Nanobody mutations at a predicted interface with an archaeal ParE toxin

The target is ParE, the toxin of an archaeal parDE type II toxin-antitoxin system. The site combines exposed strands with neighbouring helices, where hydrophobic side chains lie among charged, mostly basic ones. Structures and changes in binding are all predicted here, and none is measured.

Target sequence: MTNYKVLVSQTAAKELRVLEKSLQDRIKERLRGLSKDPINSTGRLDVKKLSGTGRNYSRLMVGDYRVIFFVDGMKIKVVRIAKRSDVYSWLD

Starting nanobody: QVQLQESGGGLVQAGGSLRLSCAASGTIGRIIYTGWYRQAPGKERELVAGIDEDGRTYYADSVKGRFTISRDNAKNTVYLQMNSLKPEDTAVYYCAVLSRSPDYPDYLELYWGQGTQVTVSS

Structure prediction before any mutation:
Amino acid sequence: MTNYKVLVSQTAAKELRVLEKSLQDRIKERLRGLSKDPINSTGRLDVKKLSGTGRNYSRLMVGDYRVIFFVDGMKIKVVRIAKRSDVYSWLD
Amino acid sequence: QVQLQESGGGLVQAGGSLRLSCAASGTIGRIIYTGWYRQAPGKERELVAGIDEDGRTYYADSVKGRFTISRDNAKNTVYLQMNSLKPEDTAVYYCAVLSRSPDYPDYLELYWGQGTQVTVSS
Repeated sequence: MTNYKVLVSQTAAKELRVLEKSLQDRIKERLRGLSKDPINSTGRLDVKKLSGTGRNYSRLMVGDYRVIFFVDGMKIKVVRIAKRSDVYSWLD
Repeated sequence: QVQLQESGGGLVQAGGSLRLSCAASGTIGRIIYTGWYRQAPGKERELVAGIDEDGRTYYADSVKGRFTISRDNAKNTVYLQMNSLKPEDTAVYYCAVLSRSPDYPDYLELYWGQGTQVTVSS
């Protein structure tokens, strides 16, 4: 099976490190699942495209958090990890 | 291409010890974090222990005092020393690594290993 490489921006890594350890673990495990099924063909992940941005970003929901990412070739690039209630346009 | 290889699993009697290793092959950037996870049959994967680049450690309550995570920077290898093993520690153990990206300096790379079986007989 094809595994996509998962890259986490330094900003997203800092955002991840301040979360509770159990939530960090859940996010990493969801990203492991995404790396094996980047189009979410199984529907096991809570993924939606973010329309209206200057880029083809998607978000993966994990609890109260959104993991903002885009696919670039065989890579998944995570750009932000932010609370659902604190949605900001950091995208471009 | 980076690959993570776990080793050191096996069959052990209750009360015994095992030492797991997680080594990266290929060109890997500086490791920021290593976590050990386990998954028993019919159960969800759980984080067992972790160590960051500053040497800060984390342990699940179920393993505190029995398991020790450590790092050998010269070998780019992380170990999980498992003492006083119990049958409920039986699981496949996986490592996951977050490292700096040599090709994308604004990114870290997240890798997962394939797992090694630990079986603790009563």

Numbering is sequential along each chain rather than by an antibody scheme, and residues belong to the nanobody unless marked as the target's. Initially, CDR3 runs along the target's first strand, with backbone hydrogen bonds from L110, L108 and D106 to target V6, V8 and Q10. Framework residues Y37, R45, L47 and W112 meet the helix bearing target D25 and R32. This design is the first running best, and each trial modifies, and is compared with, the running best at that point.

In the first trial, the likely effect of D54->S, L108->V and L110->D is that binding gets much weaker. No reliable pose emerges. D54 has no lasting contact to lose, whereas L108 lies against target A13 and L110 against target V6 and L31. Putting a carboxylate on that hydrophobic patch is a plausible cause, though it is not isolated.

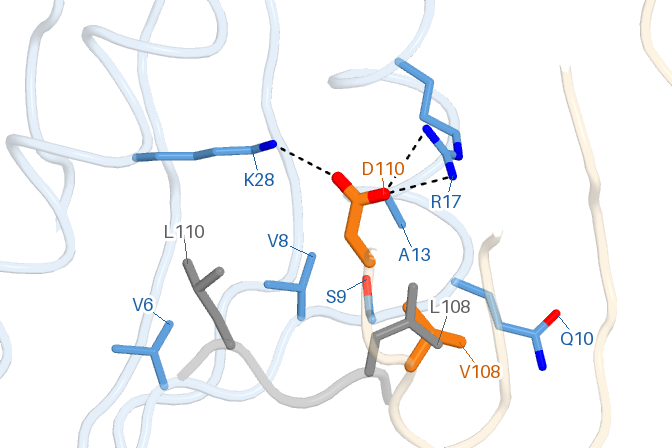
L108->V and L110->D near target V6, V8 and A13, with old side chains gray, new ones orange and target residues blue. These views use one predicted model apiece and draw its polar contacts as dashes; some don't hold up in repeat predictions, and the text doesn't count them.

The model says D52->W, D106->Y and Y107->Q greatly weaken the interface, and it cannot place the variant with confidence. The ring of Y107 covers target L7, V8, S9 and K77, a surface that the smaller, polar glutamine probably fits poorly. The bulk added at 52 and 106 could also contribute.

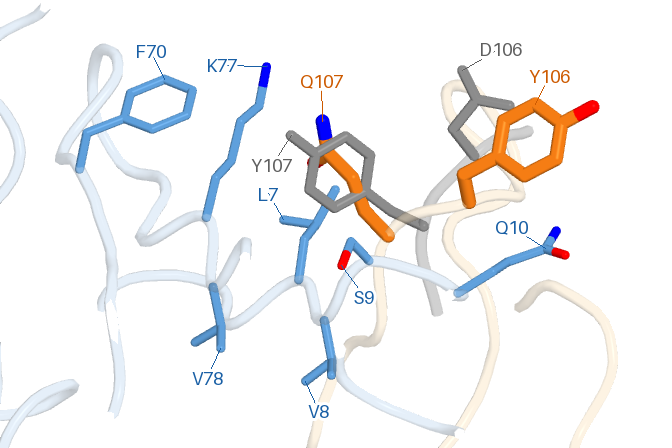
Y107->Q and D106->Y, laid onto the earlier pose, near target L7, Q10 and K77.

With D106->E and L110->Y, the variant behaves as a compromised binder in the prediction. Both positions keep their backbone hydrogen bonds, but Y110 touches target K28 in place of L31, and Y37 loses its hold on target D25. The tyrosine may be too large to sit between strand and helix without shifting the framework.

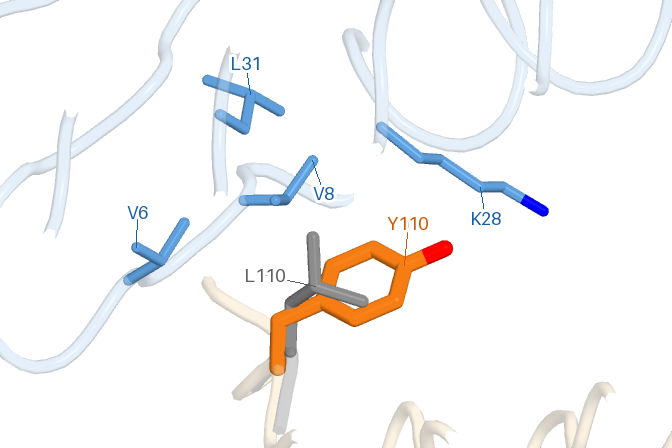
L110->Y among target V6, V8, K28 and L31.

Binding is likely to become much weaker with D52->P, P105->K and Y107->K. The pose is uncertain. Besides removing the ring at 107 and the proline whose backbone bonds to target Q10, these mutations bring positive charge toward target K75 and K77, which may repel it.

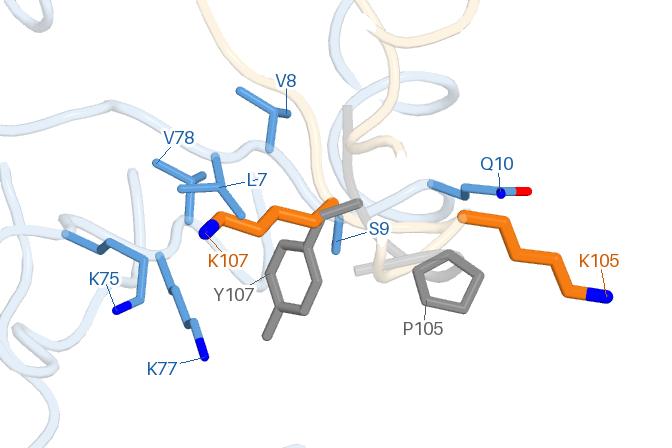
Y107->K and P105->K, laid onto the earlier pose, near target Q10, K75 and K77.

According to the model, I32->L and Y107->W strengthen the interface. W107 covers the same target residues as the tyrosine, and L108 now rests on target V8, although the backbone bonds to target Q10 are lost. Position 32 gives up a marginal contact with target R17, so the broader ring at 107 is the likelier source of the gain. Both mutations enter the running best.

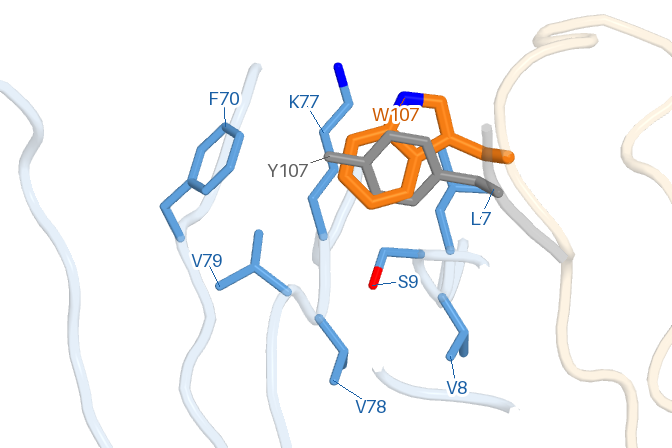
Y107->W beside target L7, V8, S9 and K77.

The variant carrying E109->D and L110->P is predicted to be a severely compromised binder. It has no dependable pose. Proline lacks an amide hydrogen and bends strands, so it probably disrupts the backbone pairing with target V6. The shorter aspartate may also strain the salt bridge from 109 to target K5.

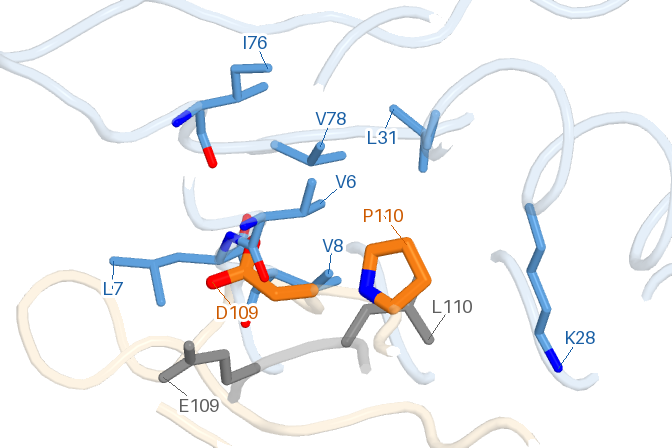
L110->P and E109->D, laid onto the earlier pose, near target V6, L7 and V8.

The likely effect of E53->D, L98->F and L108->Y is that binding gets neither stronger nor weaker. D53 forms a salt bridge with target R17, and F98 settles on target V8 and A13, which leucine only grazes. Y108 keeps its backbone bond while moving its side-chain contact from target V8 to Q10 and A13. The added contacts bring no clear benefit, and the running best stands.

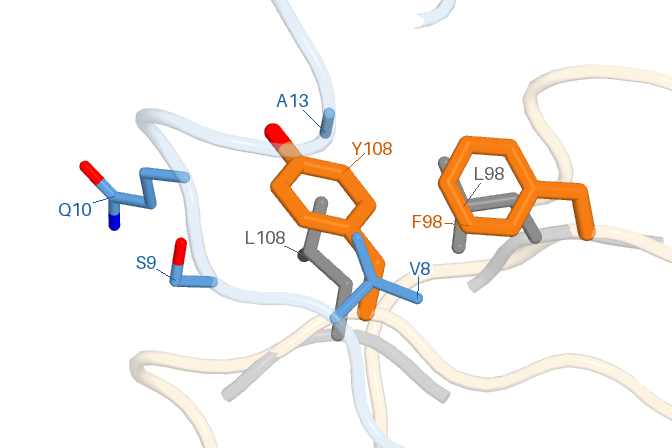
L108->Y and L98->F beside target V8, Q10 and A13.

The model finds that Y58->H, S101->G and D103->S weaken the interface considerably. H58 lies against target K21 as the tyrosine does, while faint contacts from 101 and 103 to target L7 and K5 disappear. These changes hardly explain so large a loss; a more flexible, less acidic CDR3 is one possibility.

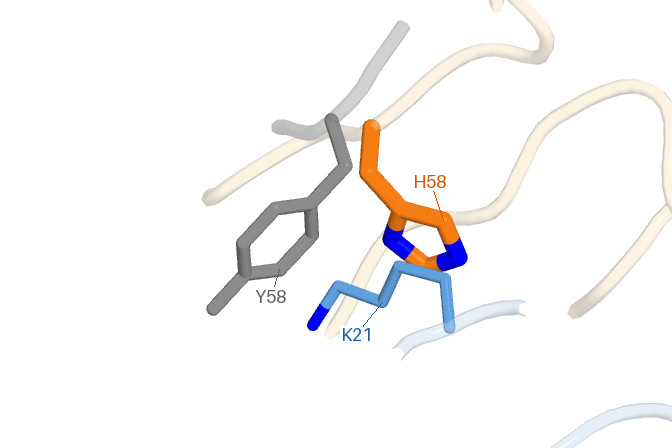
Y58->H next to target K21.

Combining Y58->H with L98->F and L108->Y gives a variant that behaves as an improved binder in the calculation. F98 again packs on target V8 and A13, Y108 on target Q10 and A13, and H58 on target K21. The earlier, neutral trial of these two rings carries E53->D instead of Y58->H, so the histidine may help here, although its contacts do not show why. This becomes the running best.

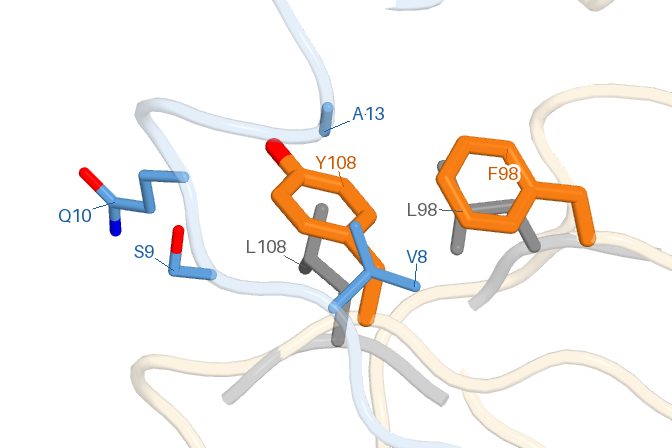
L108->Y and L98->F with target V8, S9, Q10 and A13.

For D106->E, Y108->F and L110->K, the expected result is much weaker binding. No trustworthy pose is found. The first two mutations are conservative, but the third puts a positive charge where leucine packs against target V6, L31 and the similarly charged K28, making it the main suspect.

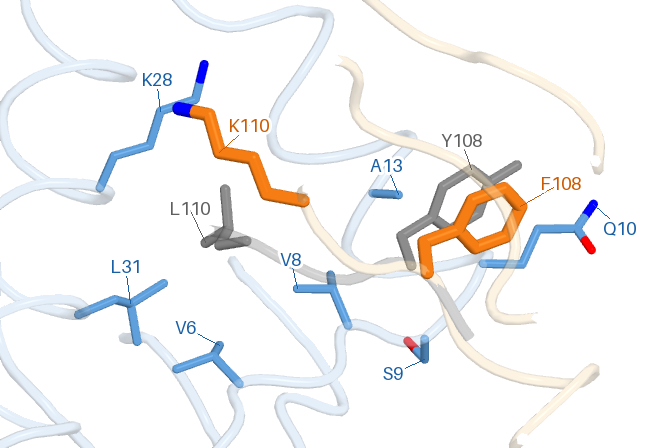
Y108->F and L110->K near target V6, A13, K28 and L31.

The model says Y33->S, Y108->W and L110->D sharply weaken the interface, again without a reliable pose. Y33 only brushes target K28, and tryptophan may crowd the space by target Q10 and A13. With both aspartate and lysine at 110 appearing in poorly predicted variants, this position seems to disfavor charge of either sign.

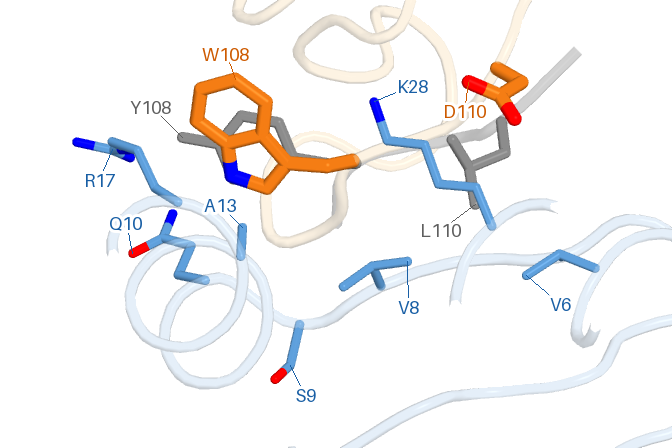
Y108->W and L110->D near target V6, V8, A13 and K28.

Variant E53->R, S101->Y behaves as a heavily compromised binder in the model. Y101 makes fuller contact with target L7 than serine does, but position 53 loses its light contact with target R17. Repulsion between the arginines could be responsible, as could the extra bulk within CDR3.

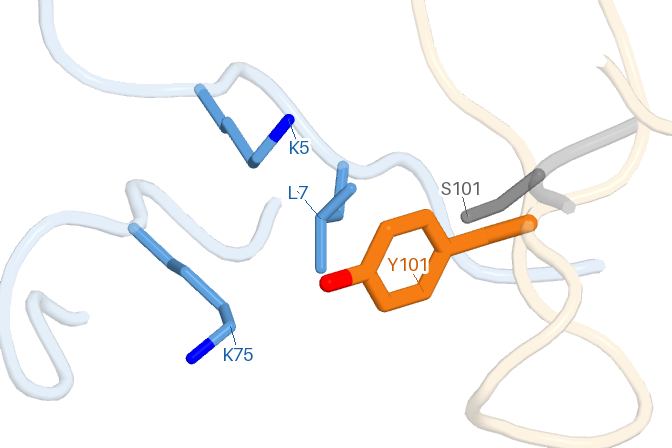
S101->Y near target K5, L7 and K75.

The likely effect of F98->W and D106->V is a large drop in binding. W98 reaches target L16 as well as V8 and A13, V106 only skims target S9 and Q10, and E109 comes off target L7. The larger ring may displace the loop, or the loop may need its aspartate; the trial cannot separate these explanations.

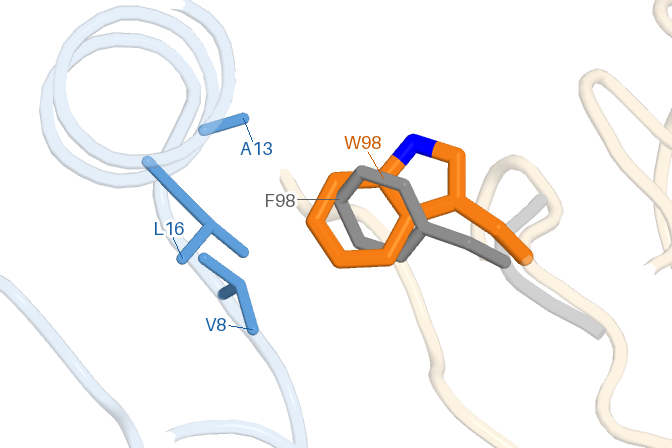
F98->W against target V8, A13 and L16.

By the model's account, Y33->F and H58->Y make the interface much weaker. F33 packs on target K21, where the restored Y58 also sits, and Y37 no longer packs on target D25. Crowding around this helix is a possible reason, and the outcome is consistent with a preference for histidine at 58 in this background.

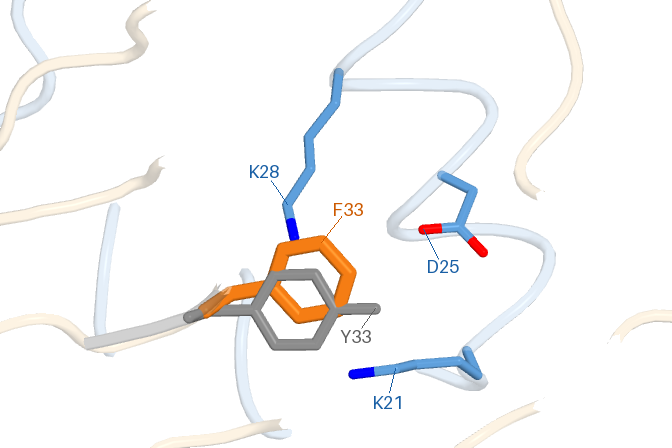
Y33->F near target K21, D25 and K28.

With D106->H, W107->M and L110->I, the variant is computed to be a compromised binder. H106 gains hydrogen bonding to target Q10, but M107 no longer reaches target K77, and I110 keeps to the strand, leaving target K28 and L31. The lost packing plausibly outweighs the polar gain.

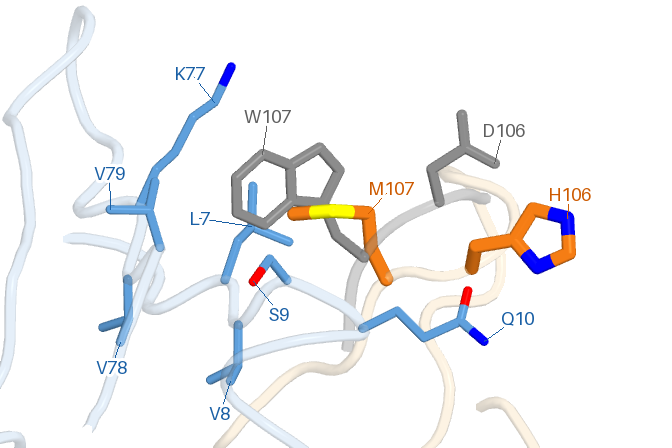
W107->M and D106->H beside target L7, Q10 and K77.

Binding is expected to get far weaker with S101->D, W107->Y and Y108->L. The pose cannot be assigned confidently. The last two mutations restore residues that support a pose in the starting design, so suspicion falls partly on the new charge near target L7. Giving up the larger side chains at 107 and 108 may add to the loss.

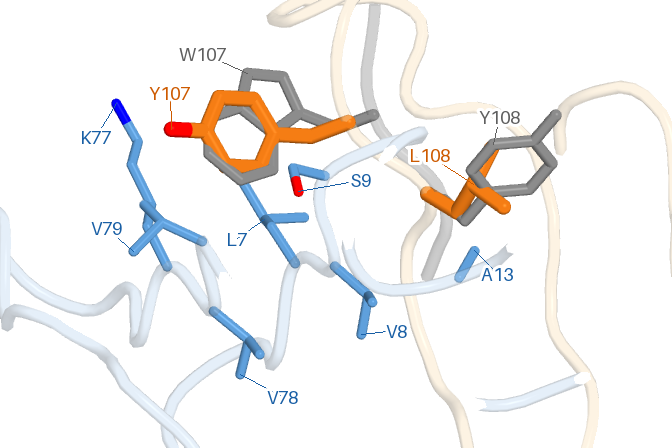
W107->Y and Y108->L near target L7, V8, A13 and K77.

The model says Y33->S, E53->D and S99->A strengthen the interface. S33 hydrogen-bonds to target K28, which tyrosine hardly reaches, and D53 forms a salt bridge with target R17; A99 has no lasting contact. In addition, D52 pairs with target K21, L32 packs on target R17 and F98 reaches target L16. Since E53->D also appears in a neutral variant, the smaller residue at 33 may be what lets these loops approach the helices. All three mutations are kept.

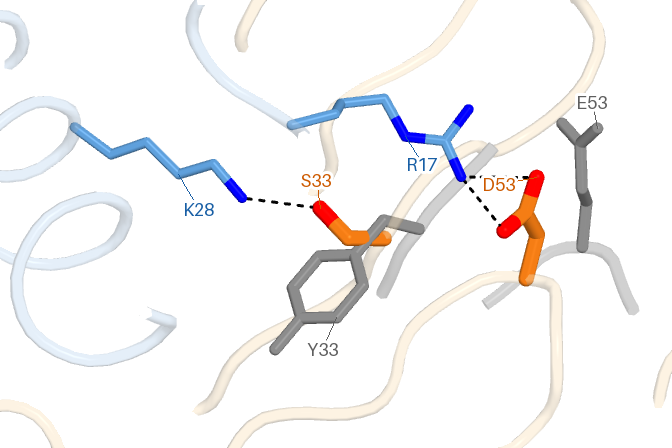
Y33->S and E53->D with target R17 and K28.

This last variant is the best overall, with a confidently modelled interface and much stronger predicted binding than the start. It carries I32->L, Y33->S, E53->D, Y58->H, L98->F, S99->A, Y107->W and L108->Y. In its structure, H58 also hydrogen-bonds to target D25.

Final nanobody: QVQLQESGGGLVQAGGSLRLSCAASGTIGRILSTGWYRQAPGKERELVAGIDDDGRTHYADSVKGRFTISRDNAKNTVYLQMNSLKPEDTAVYYCAVFARSPDYPDWYELYWGQGTQVTVSS

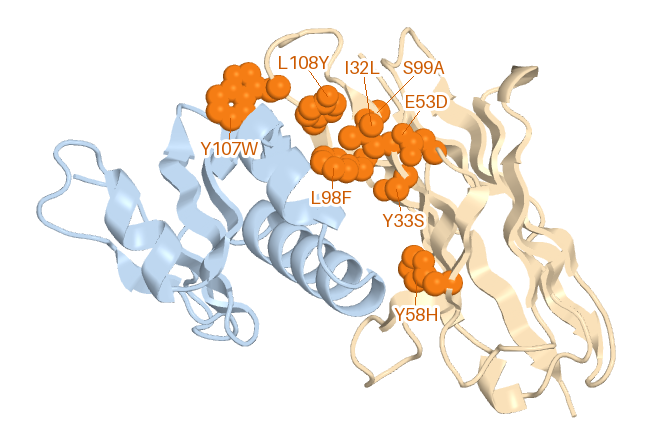
The final complex, with the target pale blue, the nanobody pale orange and side chains that differ from the start as orange spheres.

Because the mutations come in groups, individual preferences remain inferences. The predictions favor a CDR3 that pairs its backbone with target V6 and V8 through positions 110 and 108. Around that pairing they favor tryptophan at 107 over target L7 and K77, phenylalanine at 98 and tyrosine at 108 near target A13, glutamate at 109 for target K5, and leucine at 110 between target V6 and L31. On the helices, they favor short polar side chains: aspartates at 52 and 53 for target K21 and R17, serine at 33 for target K28, and histidine at 58 alongside Y37 for target D25, while W112 covers target L31 and R32. They disfavor charge or proline at 110, non-aromatic residues at 107 and added positive charge facing this basic surface. Extra bulk also calls for caution, since variants with Y110, Y101 or W98 make new contacts yet are predicted to bind more weakly.